User: The target is a DUF3077 domain-containing protein from Sphingomonadaceae, possibly just one domain of it.

Target sequence: MMDLNDEQYHRLQHAIALTRESLAIAAELGDDLSAFQLKHALHSLHYISELARLIHQKCPEGLAGVA

The starting binder is an antibody Fv, numbered sequentially along each chain: VH: QVQLQESGPGLVKPSETLSLTCTVSGGSVSSIGSTWGWIRQPPGKGLEWIGSILFNGSPYYNPSLKSRVTISVDTSKNQFSLKMNSMTAADTAVYYCARGELLPVPGGGFMIILDGAYWGQGTLVTVSS VL: QSALTQPPSVSGAPGQRVAISCTGSSADLGDEDFVHWYQQLPRTAPKLLIYGDSERPSGVPDRFSGSQSGTSASLVITGLQPEDEADYFCQSSAFSRGRRVFGTGTKVTVL

What is the site like?

Expert: It is helical, with nonpolar patches at target L23, F36, Y47, L51 and L54, histidines H40, H43 and H46, and charges at R20, K39, E50 and R53. All structures and binding effects here are model predictions, not experimental findings.

User: What does heavy-chain S58W + light-chain S96A do?

Expert: The variant ranks worse than the starting design. Heavy-chain S58 grazes target R53, and light-chain S96 rests against target H46. The variant has no reliable pose, so neither substitution can be singled out.

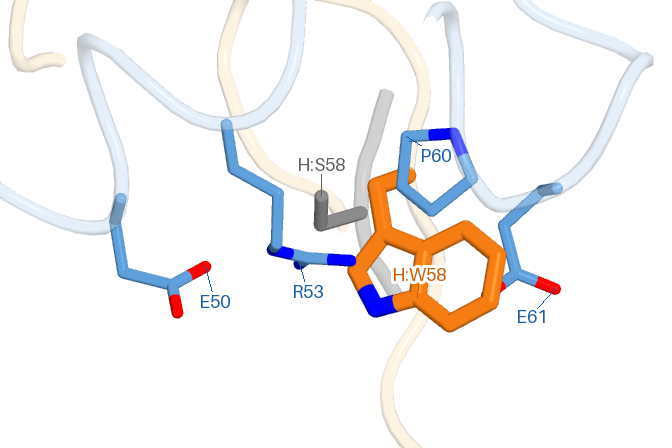
Heavy-chain S58W overlaid on the parent's pose near target E50 and R53, with the old side chain gray, the new one orange and target residues blue. Throughout, dashed lines are the polar contacts of just the one model drawn; some don't hold up in repeat predictions, and the text doesn't count them.

User: And light-chain D31L + F34P?

Expert: Computed binding goes down. Light-chain D31 only brushes the target, but F34 lies against target K39, H40 and H43. Proline probably cannot cover that surface, though no dependable pose confirms it.

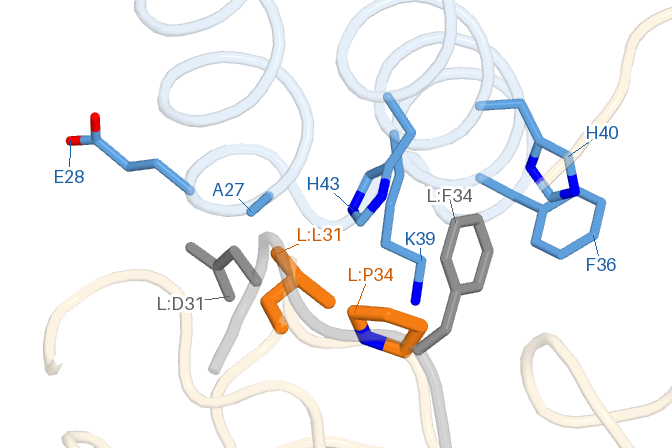
Light-chain D31L + F34P overlaid on the parent's pose near target A27, K39, H40 and H43.

User: How about heavy-chain G33F + P59N + F110Q with light-chain F95R?

Expert: It underperforms in silico. The three heavy-chain positions have little or no target contact, while light-chain F95 sits against target H46. Trading that ring for a charge may hurt, but the variant's placement is uncertain.

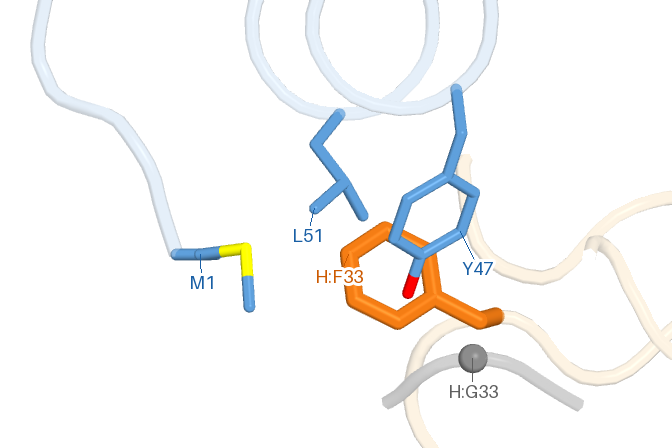
Heavy-chain G33F overlaid on the parent's pose near target Y47 and L51.

User: What about heavy-chain Y60L + L102S with light-chain D33E + F34M?

Expert: These are predicted to destabilize the complex. In the parent, heavy-chain Y60 hydrogen-bonds to target E50 and L102 meets target Y47, while light-chain D33 and F34 engage target K39. Leucine lacks tyrosine's hydroxyl and serine offers little nonpolar surface, but no clear pose shows which change matters.

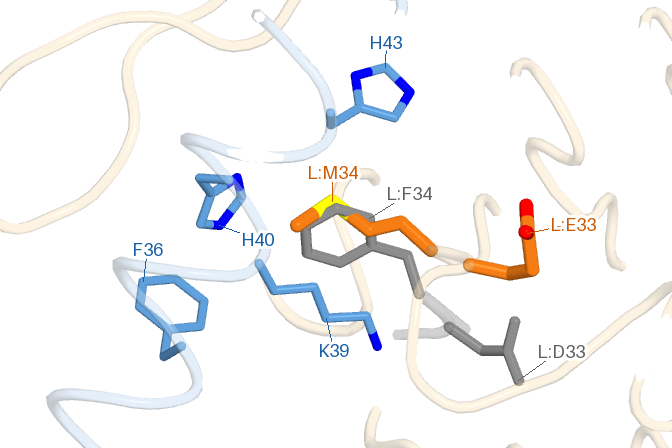
Light-chain D33E + F34M near target F36, K39, H40 and H43.

User: And heavy-chain S58V + light-chain S96L?

Expert: Computed binding is about unchanged, so the parent stays. The valine reaches target L54, and the leucine keeps serine's contact with target H46. The pose shifts, adding a backbone hydrogen bond between heavy-chain F110 and target H40 and bringing light-chain F34 against target F36, with no net gain.

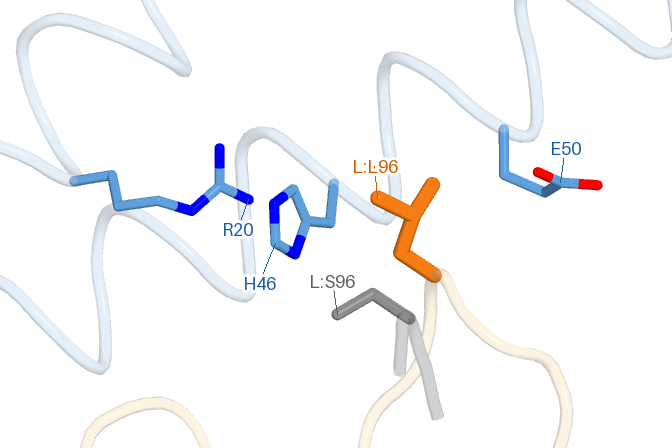
Light-chain S96L near target R20, H46 and E50.

User: What does heavy-chain G107N + light-chain D31P give?

Expert: Computed binding goes up, and this becomes the parent. Where the aspartate only skims target L23 and A27, proline nestles against both, plausibly because a nonpolar ring suits that patch. Light-chain E32 loses a backbone hydrogen bond to target H43. Heavy-chain position 107 makes no lasting contact either way, though an indirect contribution remains possible.

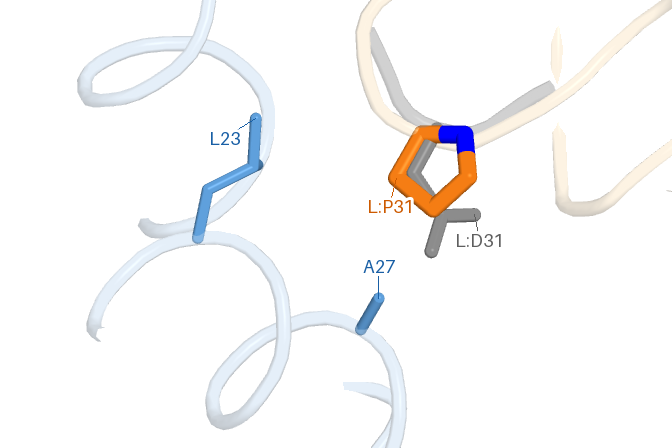
Light-chain D31P near target L23 and A27.

User: And heavy-chain L102Y + light-chain F95S?

Expert: This pair ranks worse. Tyrosine keeps leucine's contact with target Y47. Light-chain F95, however, spans target H43, H46 and Y47, whereas serine hardly reaches the histidines, and light-chain S96 also leaves target H46. That lost packing seems to outweigh hydrogen bonds gained with target R53 and H43.

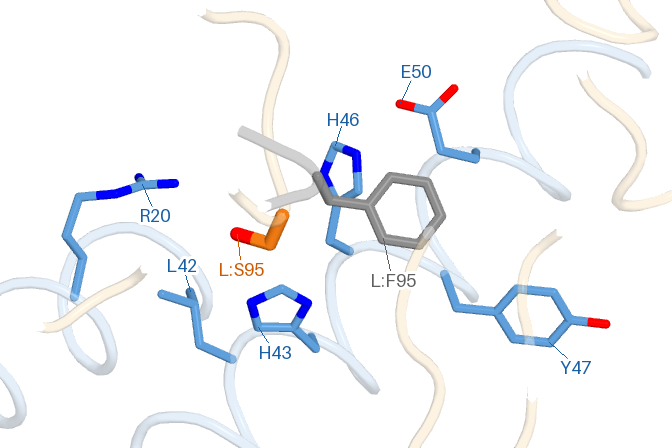
Light-chain F95S near target H43, H46 and Y47.

User: What about heavy-chain I112K with light-chain E32D + G52S + F95W?

Expert: Computed binding drops sharply, and no trustworthy pose emerges. In the parent, light-chain E32 forms a salt bridge with target R20, F95 covers target H43, H46 and Y47, and heavy-chain I112 bonds to target H43 through the backbone. Aspartate may be too short and tryptophan too bulky, but the causes cannot be separated.

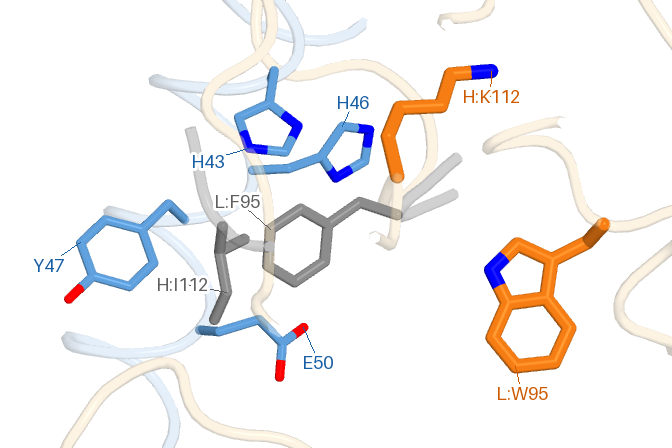
Light-chain F95W + heavy-chain I112K overlaid on the parent's pose near target H43, H46 and Y47.

User: How does heavy-chain I32M + L54R + F55R + I112L fare?

Expert: It ranks far worse. Heavy-chain I32 and F55 both rest on target L51, and F55 also covers target E50 and L54. Arginines probably suit this largely nonpolar patch poorly, although the new contacts cannot be reliably modelled.

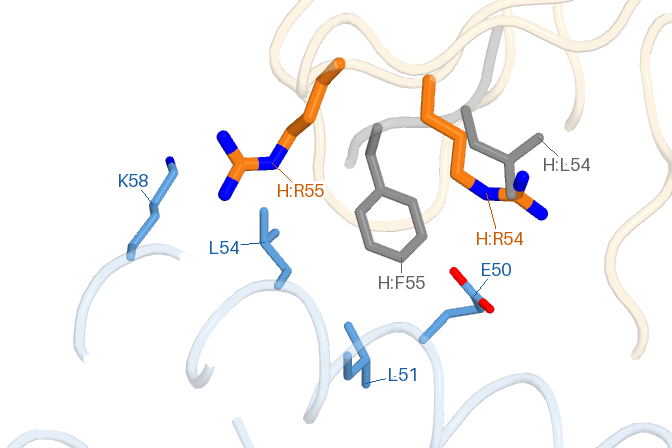
Heavy-chain L54R + F55R overlaid on the parent's pose near target E50, L51 and L54.

User: And heavy-chain M111D + I112Y?

Expert: The variant underperforms badly in silico. Heavy-chain M111 lightly touches target H40 and H43, next to the backbone bond from I112. Partly burying a charge or fitting a large ring could be costly, but without a settled pose that is conjecture.

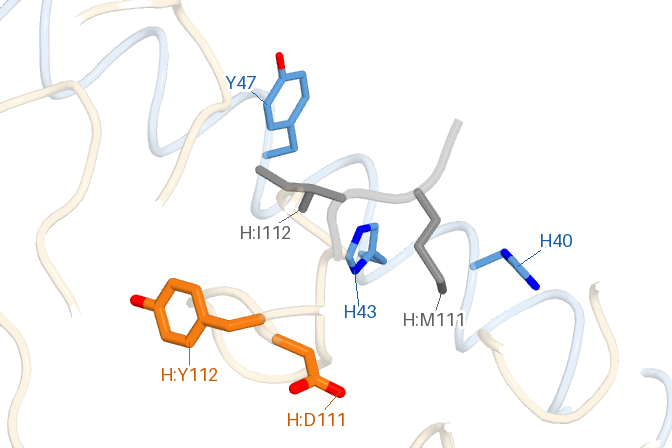
Heavy-chain M111D + I112Y overlaid on the parent's pose near target H40, H43 and Y47.

User: What does heavy-chain N56S + I112L do?

Expert: It is predicted to stabilize the complex and is carried forward. Serine keeps asparagine's hydrogen bond to target E50 and lies against that residue instead of target L54. Leucine preserves the backbone bond to target H43 and adds contact with target Y47. Both may fit more snugly, and I112L alone seems unlikely to explain the earlier drop alongside the arginines.

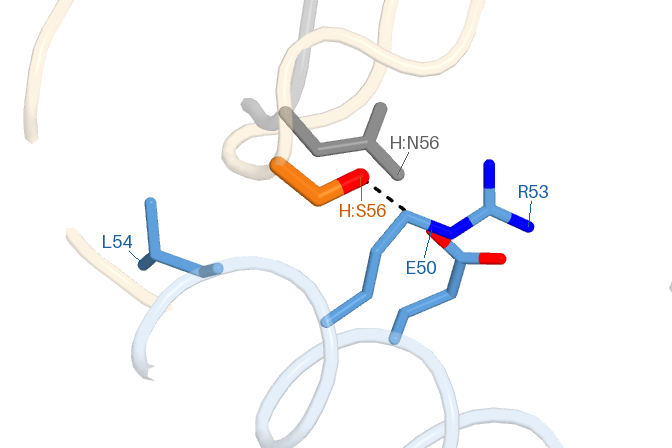
Heavy-chain N56S near target E50, R53 and L54.

User: And heavy-chain S58R + light-chain D33S?

Expert: It ranks about level with the parent, which is retained. Heavy-chain S58 hydrogen-bonds to target E50 and R53. Arginine lies along both and forms a salt bridge with E50, but nearby R53 carries the same charge, perhaps offsetting the gain. Light-chain position 33 keeps its bond to target K39, which runs through the backbone.

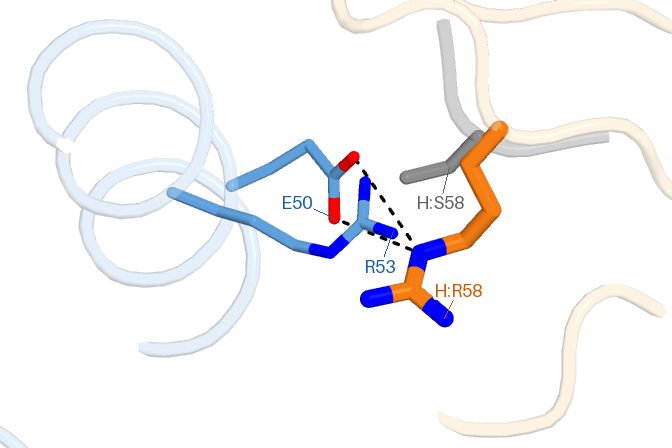
Heavy-chain S58R near target E50 and R53.

User: What about light-chain F34W + D53F?

Expert: Computed binding falls steeply. Tryptophan keeps phenylalanine's contacts with target K39 and H40 but loses H43. Light-chain F53 reaches target F36 at the cost of aspartate's salt bridge with K39. Leaving that lysine without its charged partner is a likely cause, though not an isolated one.

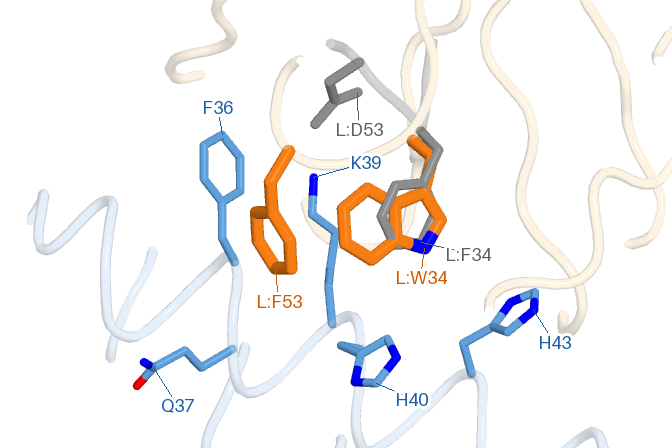
Light-chain F34W + D53F near target F36, K39, H40 and H43.

User: And heavy-chain S58R + P106D + M111L + L114P?

Expert: This outperforms the parent in silico and replaces it. Arginine again trades serine's hydrogen bonds for a salt bridge with target E50, close to R53. Leucine contacts target H43 as methionine does, and heavy-chain I32 gains contact with target L51. Heavy-chain positions 106 and 114 have no stable contact but might shape CDR-H3. Since S58R also appears in a neutral variant, the contacts do not clearly explain the gain.

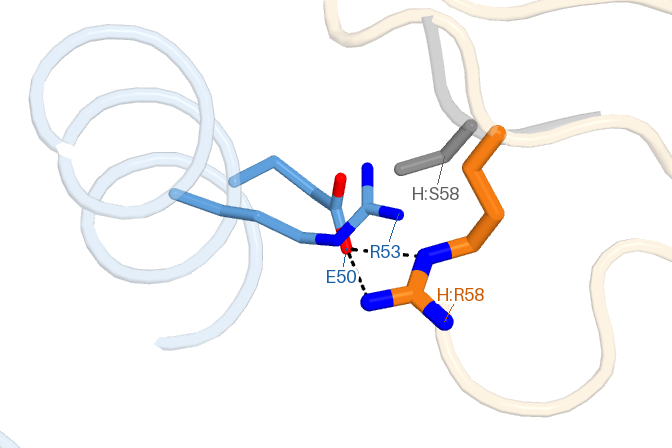
Heavy-chain S58R near target E50 and R53.

User: How about heavy-chain G33I + N107Q?

Expert: Computed binding holds roughly steady, and the parent stays. Isoleucine, like glycine, only grazes target Y47. The longer glutamine hydrogen-bonds to and rests on target H40, which asparagine scarcely reaches, and heavy-chain I32 and L112 gain contacts with target Y47. More contacts do not guarantee a better prediction.

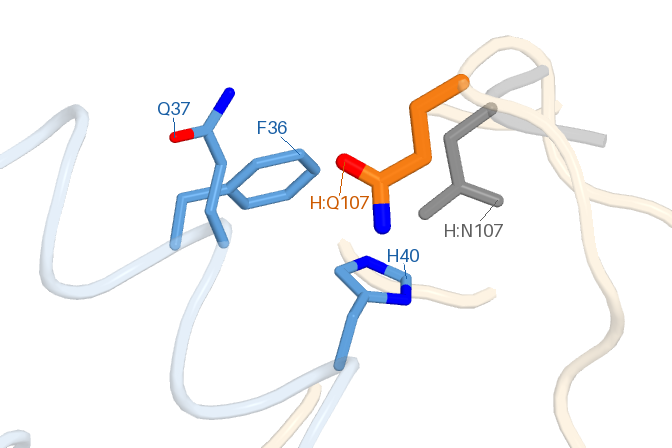
Heavy-chain N107Q near target F36, Q37 and H40.

User: And heavy-chain V105L + light-chain E32W?

Expert: The pair is predicted to destabilize the complex. Leucine keeps valine's contact with target H40. Tryptophan still lies against target R20 and L23 but loses glutamate's salt bridge with R20 and its contact with L42, the likelier cause.

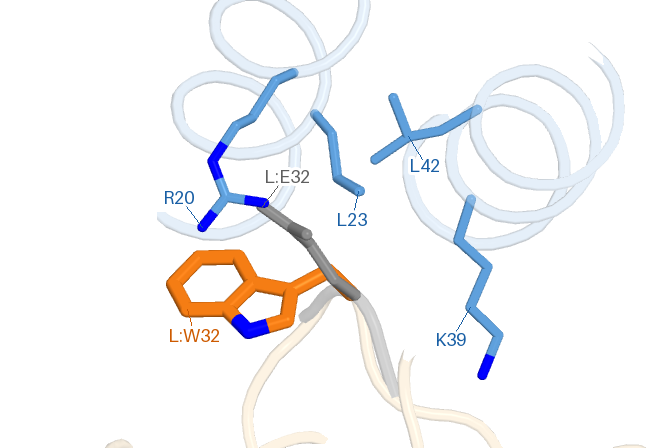
Light-chain E32W near target R20, L23 and L42.

User: What does heavy-chain W36S + S56N + R58I + L111M give?

Expert: It ranks worse. Asparagine keeps the hydrogen bond to target E50 and meets L54, but loses serine's backbone bond to R53. Isoleucine touches target R53 without arginine's salt bridge to E50, and methionine retains target H43. Heavy-chain W36 has no steady target contact, but it normally sits in the domain's core, so serine may also disturb the fold.

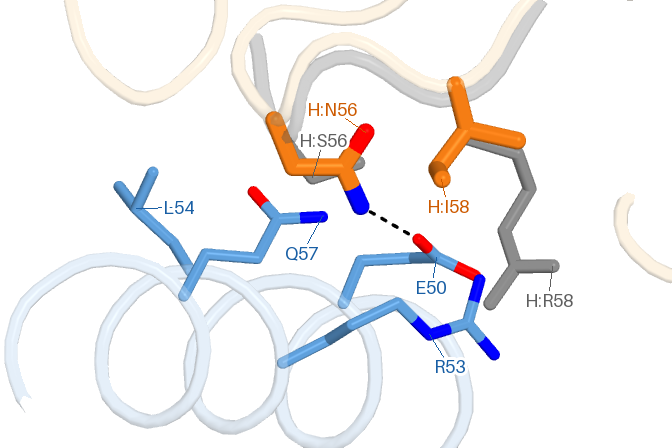
Heavy-chain S56N + R58I near target E50, R53 and L54.

User: And heavy-chain R58L + L112F?

Expert: Computed binding goes down. Leucine only skirts target E50, R53 and Q57, forfeiting the salt bridge. Phenylalanine keeps the backbone bond to target H43 and meets Y47. Heavy-chain S56 gains target L54, while I32 loses target L51. The missing charge pair may contribute, but so may the larger ring.

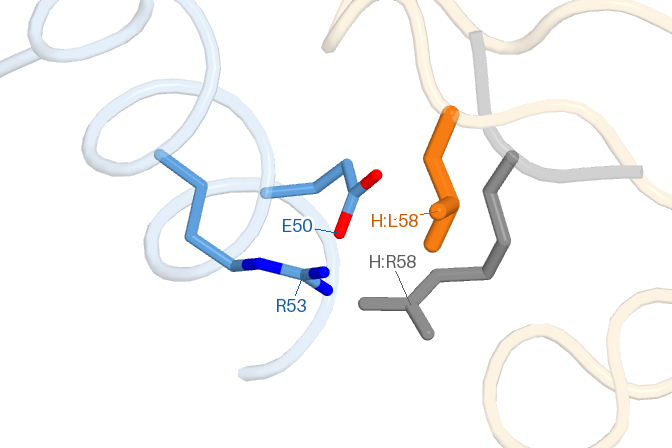
Heavy-chain R58L near target E50 and R53.

User: Which design comes out best?

Expert: The one carrying heavy-chain N56S + S58R + P106D + G107N + M111L + I112L + L114P and light-chain D31P. It ranks far better than the start, with a moderately confident predicted interface.

Final sequence: VH: QVQLQESGPGLVKPSETLSLTCTVSGGSVSSIGSTWGWIRQPPGKGLEWIGSILFSGRPYYNPSLKSRVTISVDTSKNQFSLKMNSMTAADTAVYYCARGELLPVDNGGFLLIPDGAYWGQGTLVTVSS VL: QSALTQPPSVSGAPGQRVAISCTGSSADLGPEDFVHWYQQLPRTAPKLLIYGDSERPSGVPDRFSGSQSGTSASLVITGLQPEDEADYFCQSSAFSRGRRVFGTGTKVTVL

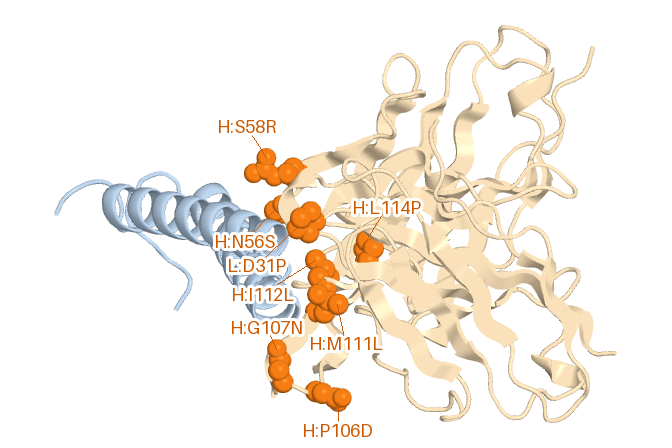
The final complex, with the target pale blue, the binder pale orange and side chains that differ from the start as orange spheres.

User: What does this target want from a binder?

Expert: The predictions favor acidic side chains at light-chain 32 and 53, paired with target R20 and K39, and proline at light-chain 31 against target L23 and A27. They favor phenylalanine at light-chain 34 over target K39 and H40, at light-chain 95 over target H43, H46 and Y47, and at heavy-chain 55 over target L51 and L54. Aliphatic side chains at heavy-chain 102, 105, 111 and 112 suit the stretch from target H40 to Y47. Target E50 is well served by serine at heavy-chain 56 and, less clearly, arginine at 58.

The predictions argue against breaking the salt bridges, replacing those phenylalanines even with tryptophan, or putting charges or large rings at heavy-chain 111 and 112. Every variant combines substitutions, so each single-position preference remains an inference.